Interviewer: The target is an HPt domain-containing protein from Planctomycetaceae: MISTQNLEPVRSEYADDEDFAELLEMFAEEIPDRRQRLEAAFADQNIEEVKTLAHQLKGAGGGYGYPDLTVVAARLESACKELDSAAMQTHYEALHAYLARITH

The starting nanobody, numbered sequentially along the chain, is: QVQLQESGGGLVQPGGSLRLSCAASGDISKFLEGGWYRQSPGKQRELVATIYPRGVTDHVYSVKGRFTISRENAKNAWYLQMNSLKPEDTGVYYCHAGLSRGPDSWGQGTQVTVSS

Designer: All structures and outcomes here come from computation, not experiment.

Interviewer: With tryptophan in place of the binder's Asp58, binding is about equal to the starting design's. True or false?

Designer: False; predicted binding is far worse, so the start remains our reference. In CDR2, Asp58 hydrogen-bonds to target His55 and rests against Gly59. Tryptophan yields no reliable pose, perhaps because it is too bulky.

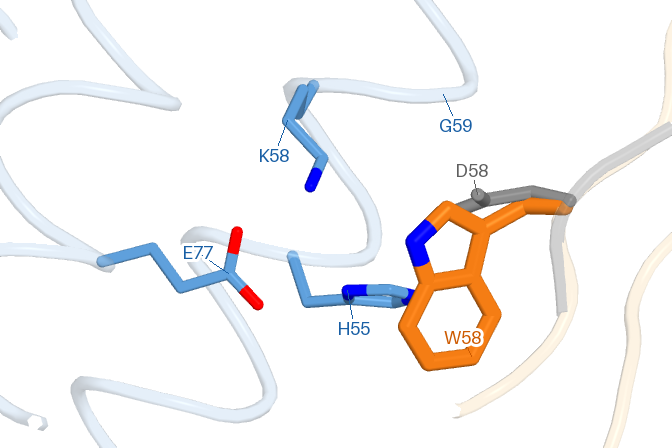
Tryptophan in place of Asp58, overlaid on the earlier pose near target His55 and Gly59, with the old side chain gray, the new orange and target residues blue. Each close-up shows one of several predicted models, with close polar atoms joined by dashes; the text follows the consensus of the predictions, so the two can differ.

Interviewer: My colleague thinks leucine in place of Tyr52 weakens binding. Does it?

Designer: Yes, greatly, the predictions say. This CDR2 tyrosine covers target Gly59, Ala60 and Gly63 and hydrogen-bonds to Gln56's backbone. Leucine leaves the placement uncertain; such small residues probably suit a flat ring.

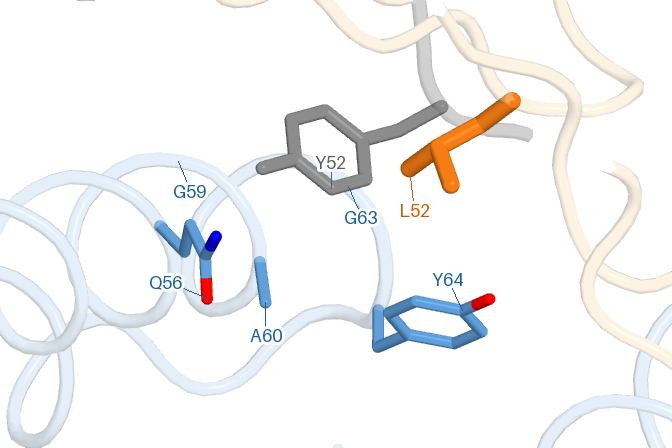
Leucine in place of Tyr52, near target Gln56, Gly59 and Ala60.

Interviewer: Is leucine in place of Phe31 a gain or a loss?

Designer: A predicted wash, so the reference stays. Either side chain in CDR1 only grazes target Leu23 and Met26. A salt bridge appears between binder Asp104 and target Arg37, without evident benefit.

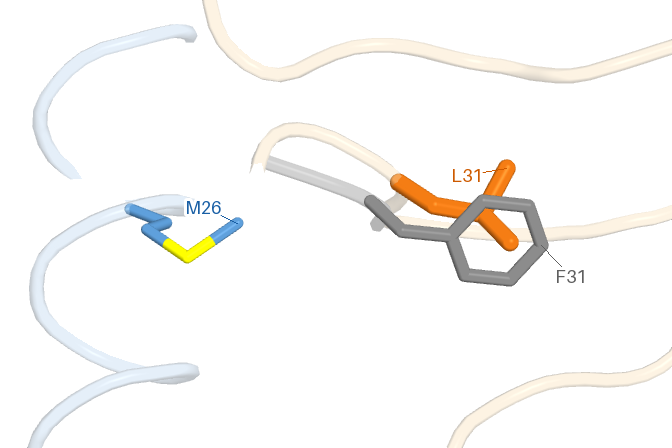
Leucine in place of Phe31, near target Met26.

Interviewer: With arginine in place of Ser100 and tyrosine in place of Arg101, should we expect improvement?

Designer: No, expect a steep decline. In CDR3, Ser100 touches target Met26 and hydrogen-bonds to its backbone, while Arg101 brushes target Glu29. The pair has no dependable pose, and neither edit can be blamed individually.

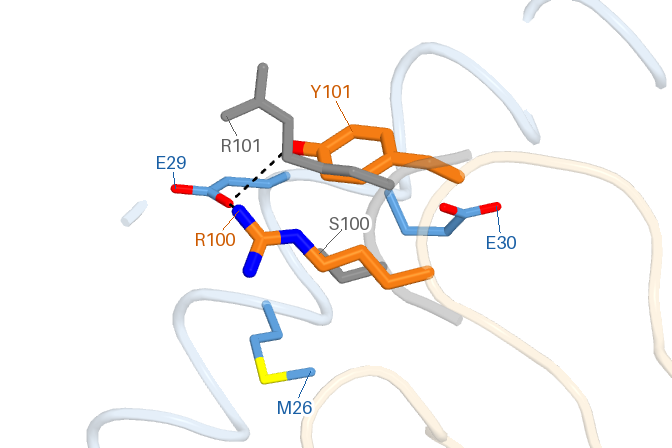
Arginine in place of Ser100 and tyrosine in place of Arg101, near target Met26, Glu29 and Glu30.

Interviewer: Aspartate in place of Ser29, with lysine in place of Arg101, leaves binding about equal. True?

Designer: False; it is computed to be much worse, with no clear docking. Ser29 in CDR1 only skims target Glu22 and Met26. Aspartate might repel that glutamate, but the lysine could also matter.

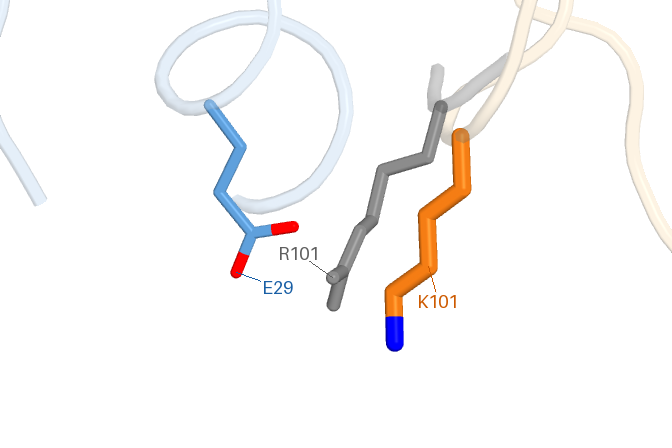
Lysine in place of Arg101, near target Glu29.

Interviewer: Is my colleague right that tryptophan in place of Tyr52 binds more poorly?

Designer: Yes, as modelled. No trustworthy pose replaces tyrosine's fit over target Gly59, Ala60 and Gly63. Aromaticity alone seems insufficient; the double ring may be too large.

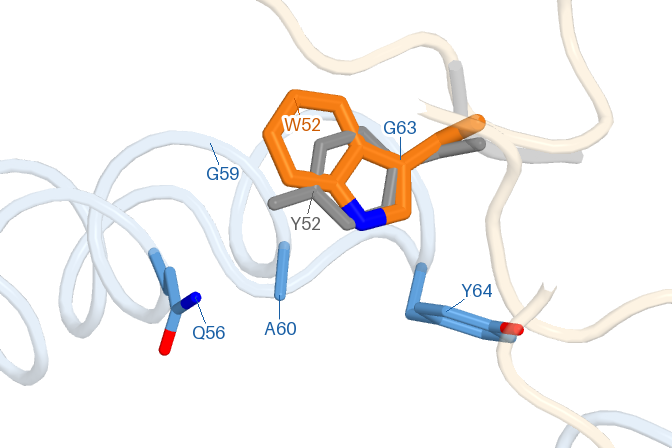
Tryptophan in place of Tyr52, near target Gly59, Ala60 and Gly63.

Interviewer: Gain or loss for isoleucine in place of Val56?

Designer: Probably a loss, though the prediction is tentative. This CDR2 valine lies against target Gly62 and Gly63; isoleucine keeps only Gly63, suggesting a poorer fit. Binder Glu33 gains a hydrogen bond to target Tyr64, and Arg101 contact with Glu29, apparently without compensating.

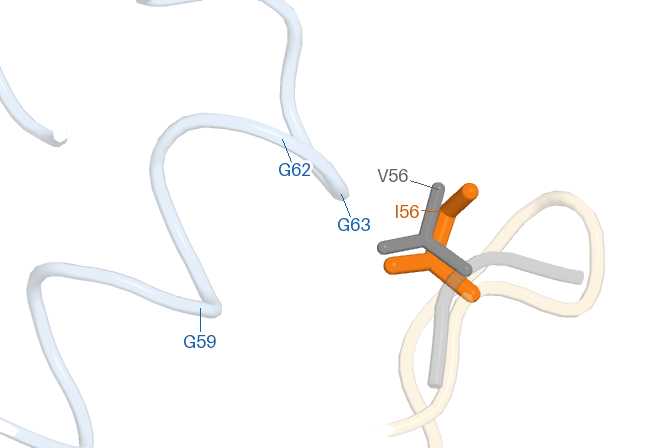
Isoleucine in place of Val56, near target Gly62 and Gly63.

Interviewer: Should alanine in place of Ser29 improve the binder?

Designer: No, expect a decline, with the pose in doubt. Serine's faint contacts with target Glu22 and Met26 don't explain this; its hydroxyl may help shape CDR1.

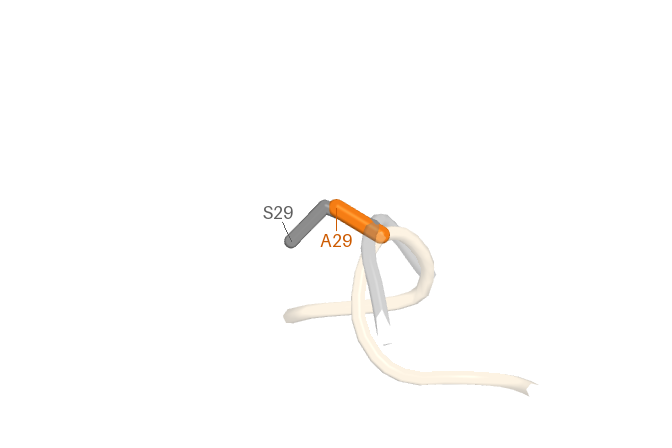
Alanine in place of Ser29, with no target residue close enough to draw.

Interviewer: Glutamine in place of Gly34, with asparagine in place of Asp58, binds about like the reference. True or false?

Designer: False; predicted binding is far better, and this becomes the reference. Asn58 keeps aspartate's contacts with target His55 and Gly59 and adds a hydrogen bond to His55's backbone, plausibly because an amide can donate one. CDR1 position 34 has no consistent target contact before or after, but the credit belongs to the pair.

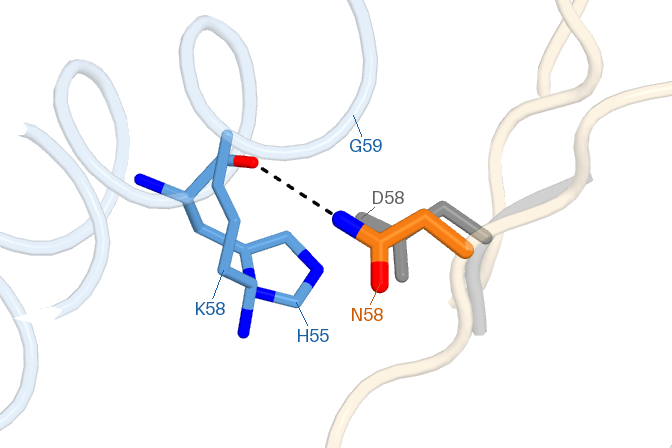
Asparagine in place of Asp58, near target His55, Lys58 and Gly59.

Interviewer: My colleague expects weaker binding from aspartate in place of Ser29 with lysine in place of Pro53. Do you?

Designer: Yes, much weaker, with no convincing modelled pose. Ser29 now just grazes target Leu23, while Pro53 in CDR2 nestles against Phe20, Leu23 and Tyr64. That hydrophobic patch may reject lysine's charge, though the edits aren't separated.

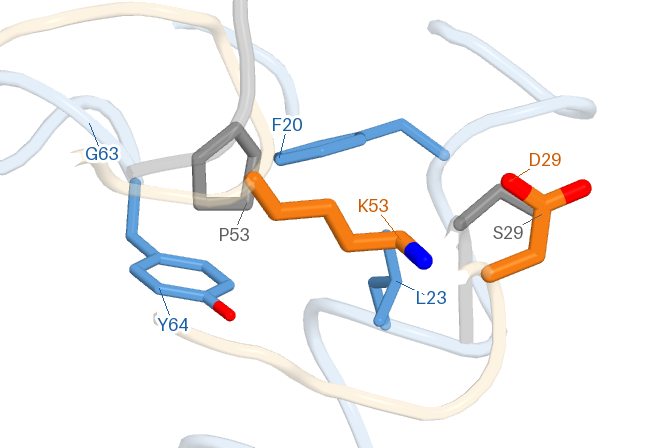
Lysine in place of Pro53 and aspartate in place of Ser29, overlaid on the earlier pose near target Phe20, Leu23 and Tyr64.

Interviewer: Is asparagine in place of Leu32 a gain or a loss?

Designer: A large predicted loss. This CDR1 leucine contacts target Met26, Phe27 and Glu30, and its backbone hydrogen-bonds to Tyr64. Asparagine touches only Leu23, probably being too polar for the patch. Binder Leu99 picks up Met26 and Phe27, and Glu33 bonds to Tyr64, while Ser100 loses its packing against Met26.

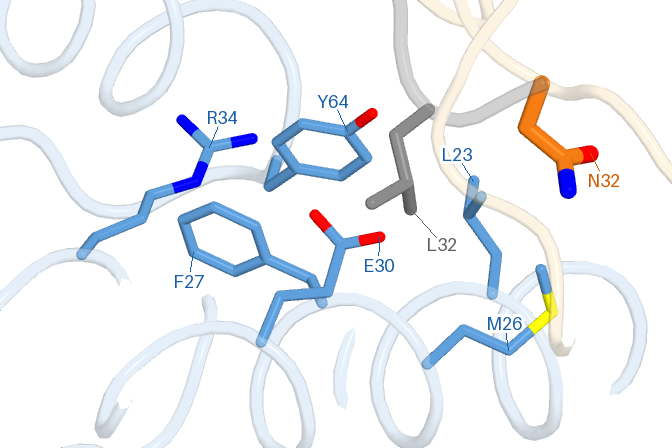
Asparagine in place of Leu32, near target Leu23, Met26, Phe27 and Tyr64.

Interviewer: Would valine in place of Asn58 bring improvement?

Designer: No, expect a sharp decline. Valine still touches target His55 but loses both hydrogen bonds to it and the Gly59 contact. The position seems to need a polar group.

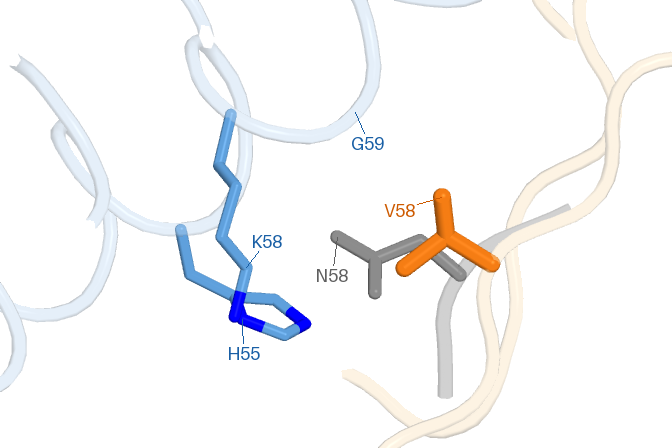
Valine in place of Asn58, near target His55 and Gly59.

Interviewer: Leucine in place of Pro53 binds about as well as the reference. True?

Designer: False; it is predicted to be far worse, without a settled pose. Leucine is hydrophobic too, so proline's compact shape or rigid backbone probably matters against target Phe20, Leu23 and Tyr64.

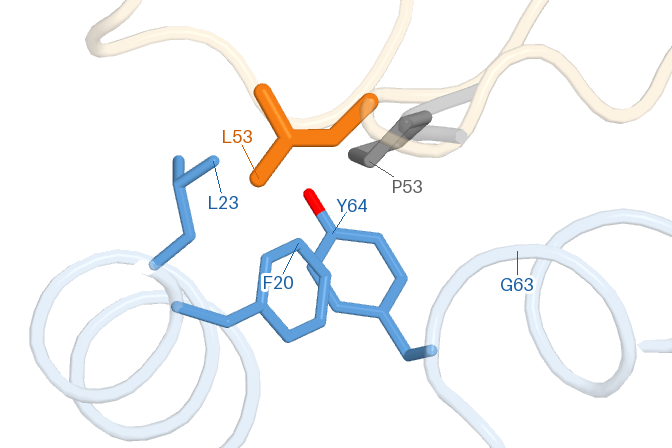
Leucine in place of Pro53, overlaid on the earlier pose near target Phe20, Leu23 and Tyr64.

Interviewer: Does arginine in place of Pro103 weaken binding, as my colleague thinks?

Designer: No, computed binding is stronger, making this the reference. Neither residue holds a lasting target contact. However, the backbones of binder Arg101 and Gly102 now hydrogen-bond to target Glu30, while Ser100 stops packing against Met26. Removing proline may let CDR3 settle differently.

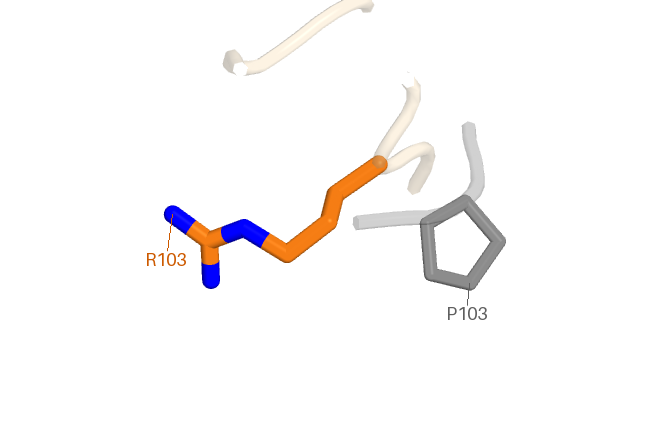
Arginine in place of Pro103, with no target residue close enough to draw.

Interviewer: Gain or loss for serine in place of Gly102?

Designer: Seemingly neither, by prediction, so glycine stays. Its backbone hydrogen bond to target Glu30 gives way to serine's bond to Asp33, apparently an even trade.

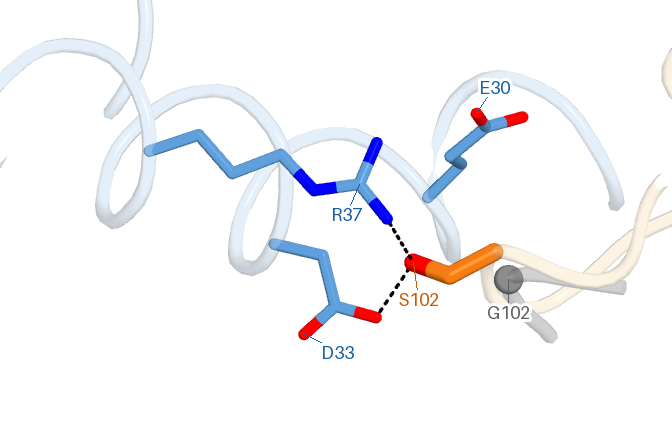
Serine in place of Gly102, near target Glu30, Asp33 and Arg37.

Interviewer: Should we expect improvement from isoleucine in place of Lys30?

Designer: No, expect a decline. Both only brush target Leu23 and Met26 from CDR1, so the contacts don't explain it. Lysine's charge may suit the acidic surface nearby.

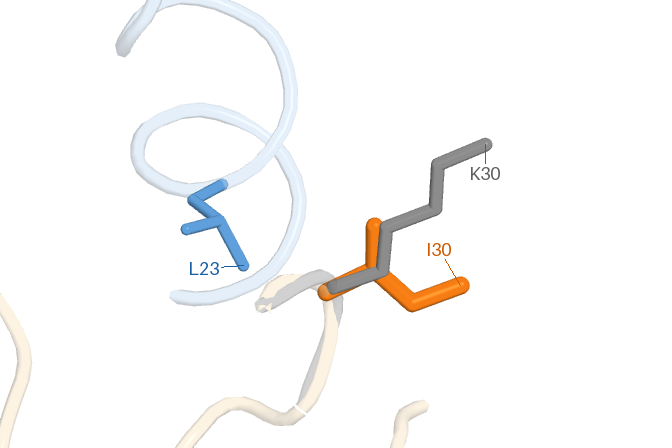
Isoleucine in place of Lys30, near target Leu23.

Interviewer: Phenylalanine in place of Tyr52 leaves binding about equal. True or false?

Designer: False; predicted binding improves, giving a new reference. The ring stays on target Gly59 and Ala60 and packs against Gln56 instead of bonding to its backbone. Binder Thr50 replaces Tyr37 as a hydrogen-bond partner for Gln56, Lys30 gains a salt bridge to target Glu22, and Asn58 leaves Gly59. The ring's shape seems to matter, and the hydroxyl looks dispensable.

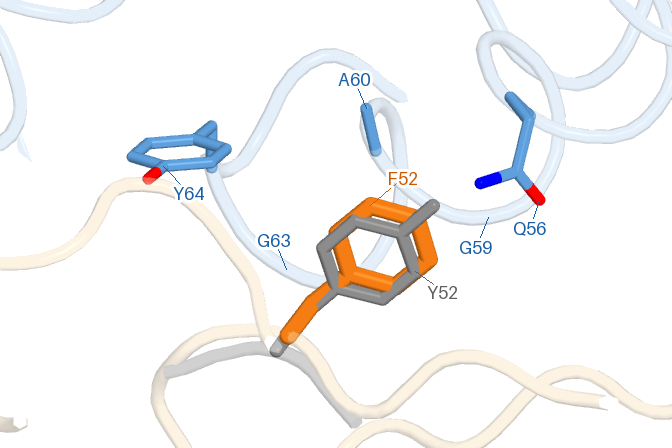
Phenylalanine in place of Tyr52, near target Gln56, Gly59 and Ala60.

Interviewer: My colleague suspects histidine in place of Arg103 binds more poorly. Is that so?

Designer: No, modelled binding is comparable, and arginine stays. Neither engages the target steadily, which suggests the earlier gain owes more to losing proline than to arginine's charge.

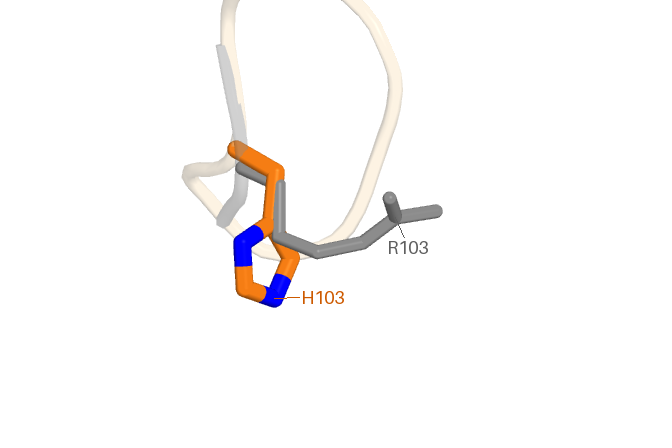
Histidine in place of Arg103, with no target residue close enough to draw.

Interviewer: Is serine in place of Asn58 a gain or a loss?

Designer: The predictions call it even, so asparagine stays. Asparagine here hydrogen-bonds to target His55's backbone; serine also bonds to His55 and rests against it. Binder Arg54 gains contact with target Phe20, while Lys30 loses its bridge to Glu22.

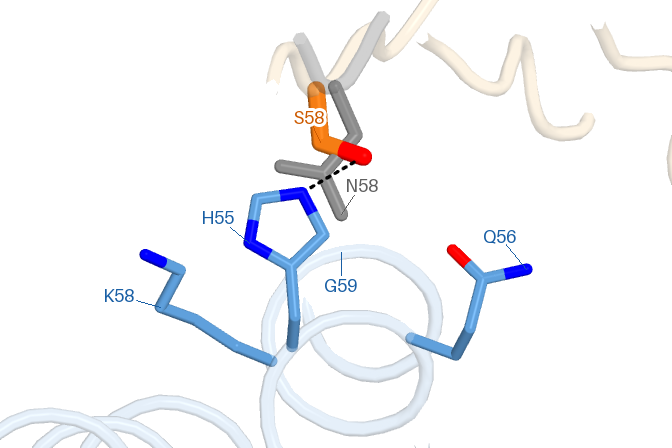
Serine in place of Asn58, near target His55 and Gly59.

Interviewer: Which design is best overall?

Designer: The one carrying Gln34, Phe52, Asn58 and Arg103, predicted to bind far better than the start, with a confidently modelled interface: QVQLQESGGGLVQPGGSLRLSCAASGDISKFLEQGWYRQSPGKQRELVATIFPRGVTNHVYSVKGRFTISRENAKNAWYLQMNSLKPEDTGVYYCHAGLSRGRDSWGQGTQVTVSS

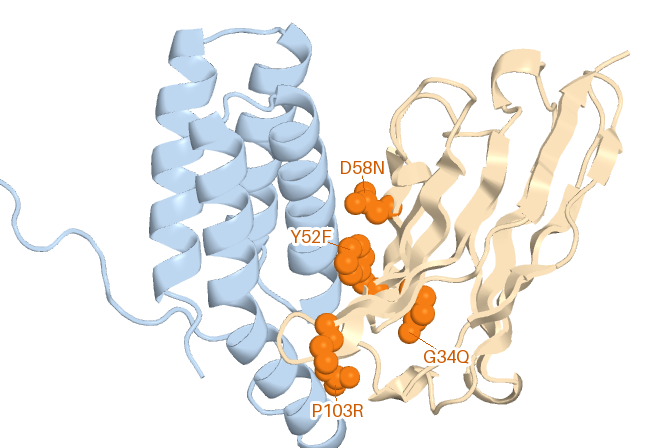
The final complex, with the target pale blue, the binder pale orange and side chains differing from the start as orange spheres.

Interviewer: What does this target want from a binder?

Designer: The predictions favor close-fitting nonpolar residues at the center: binder Leu32 against target Met26 and Phe27, Pro53 against Phe20 and Tyr64, Phe52 over Gly59 and Ala60, and probably valine at 56 over Gly62 and Gly63. Position 58 suits a small, neutral hydrogen-bonding side chain facing target His55, with asparagine adopted alongside Gln34.

Around these, binder Lys30, Glu33 and Arg54 form salt bridges with target Glu22, Arg34 and Asp17, respectively. CDR3 offers its backbone to target Glu30 and Asp33, and fares better without proline at 103.

The predictions argue against a polar replacement for Leu32, leucine or tryptophan at 52, tryptophan or valine at 58, and replacing Pro53. Even lightly touching residues such as Ser29 and Lys30 deserve caution.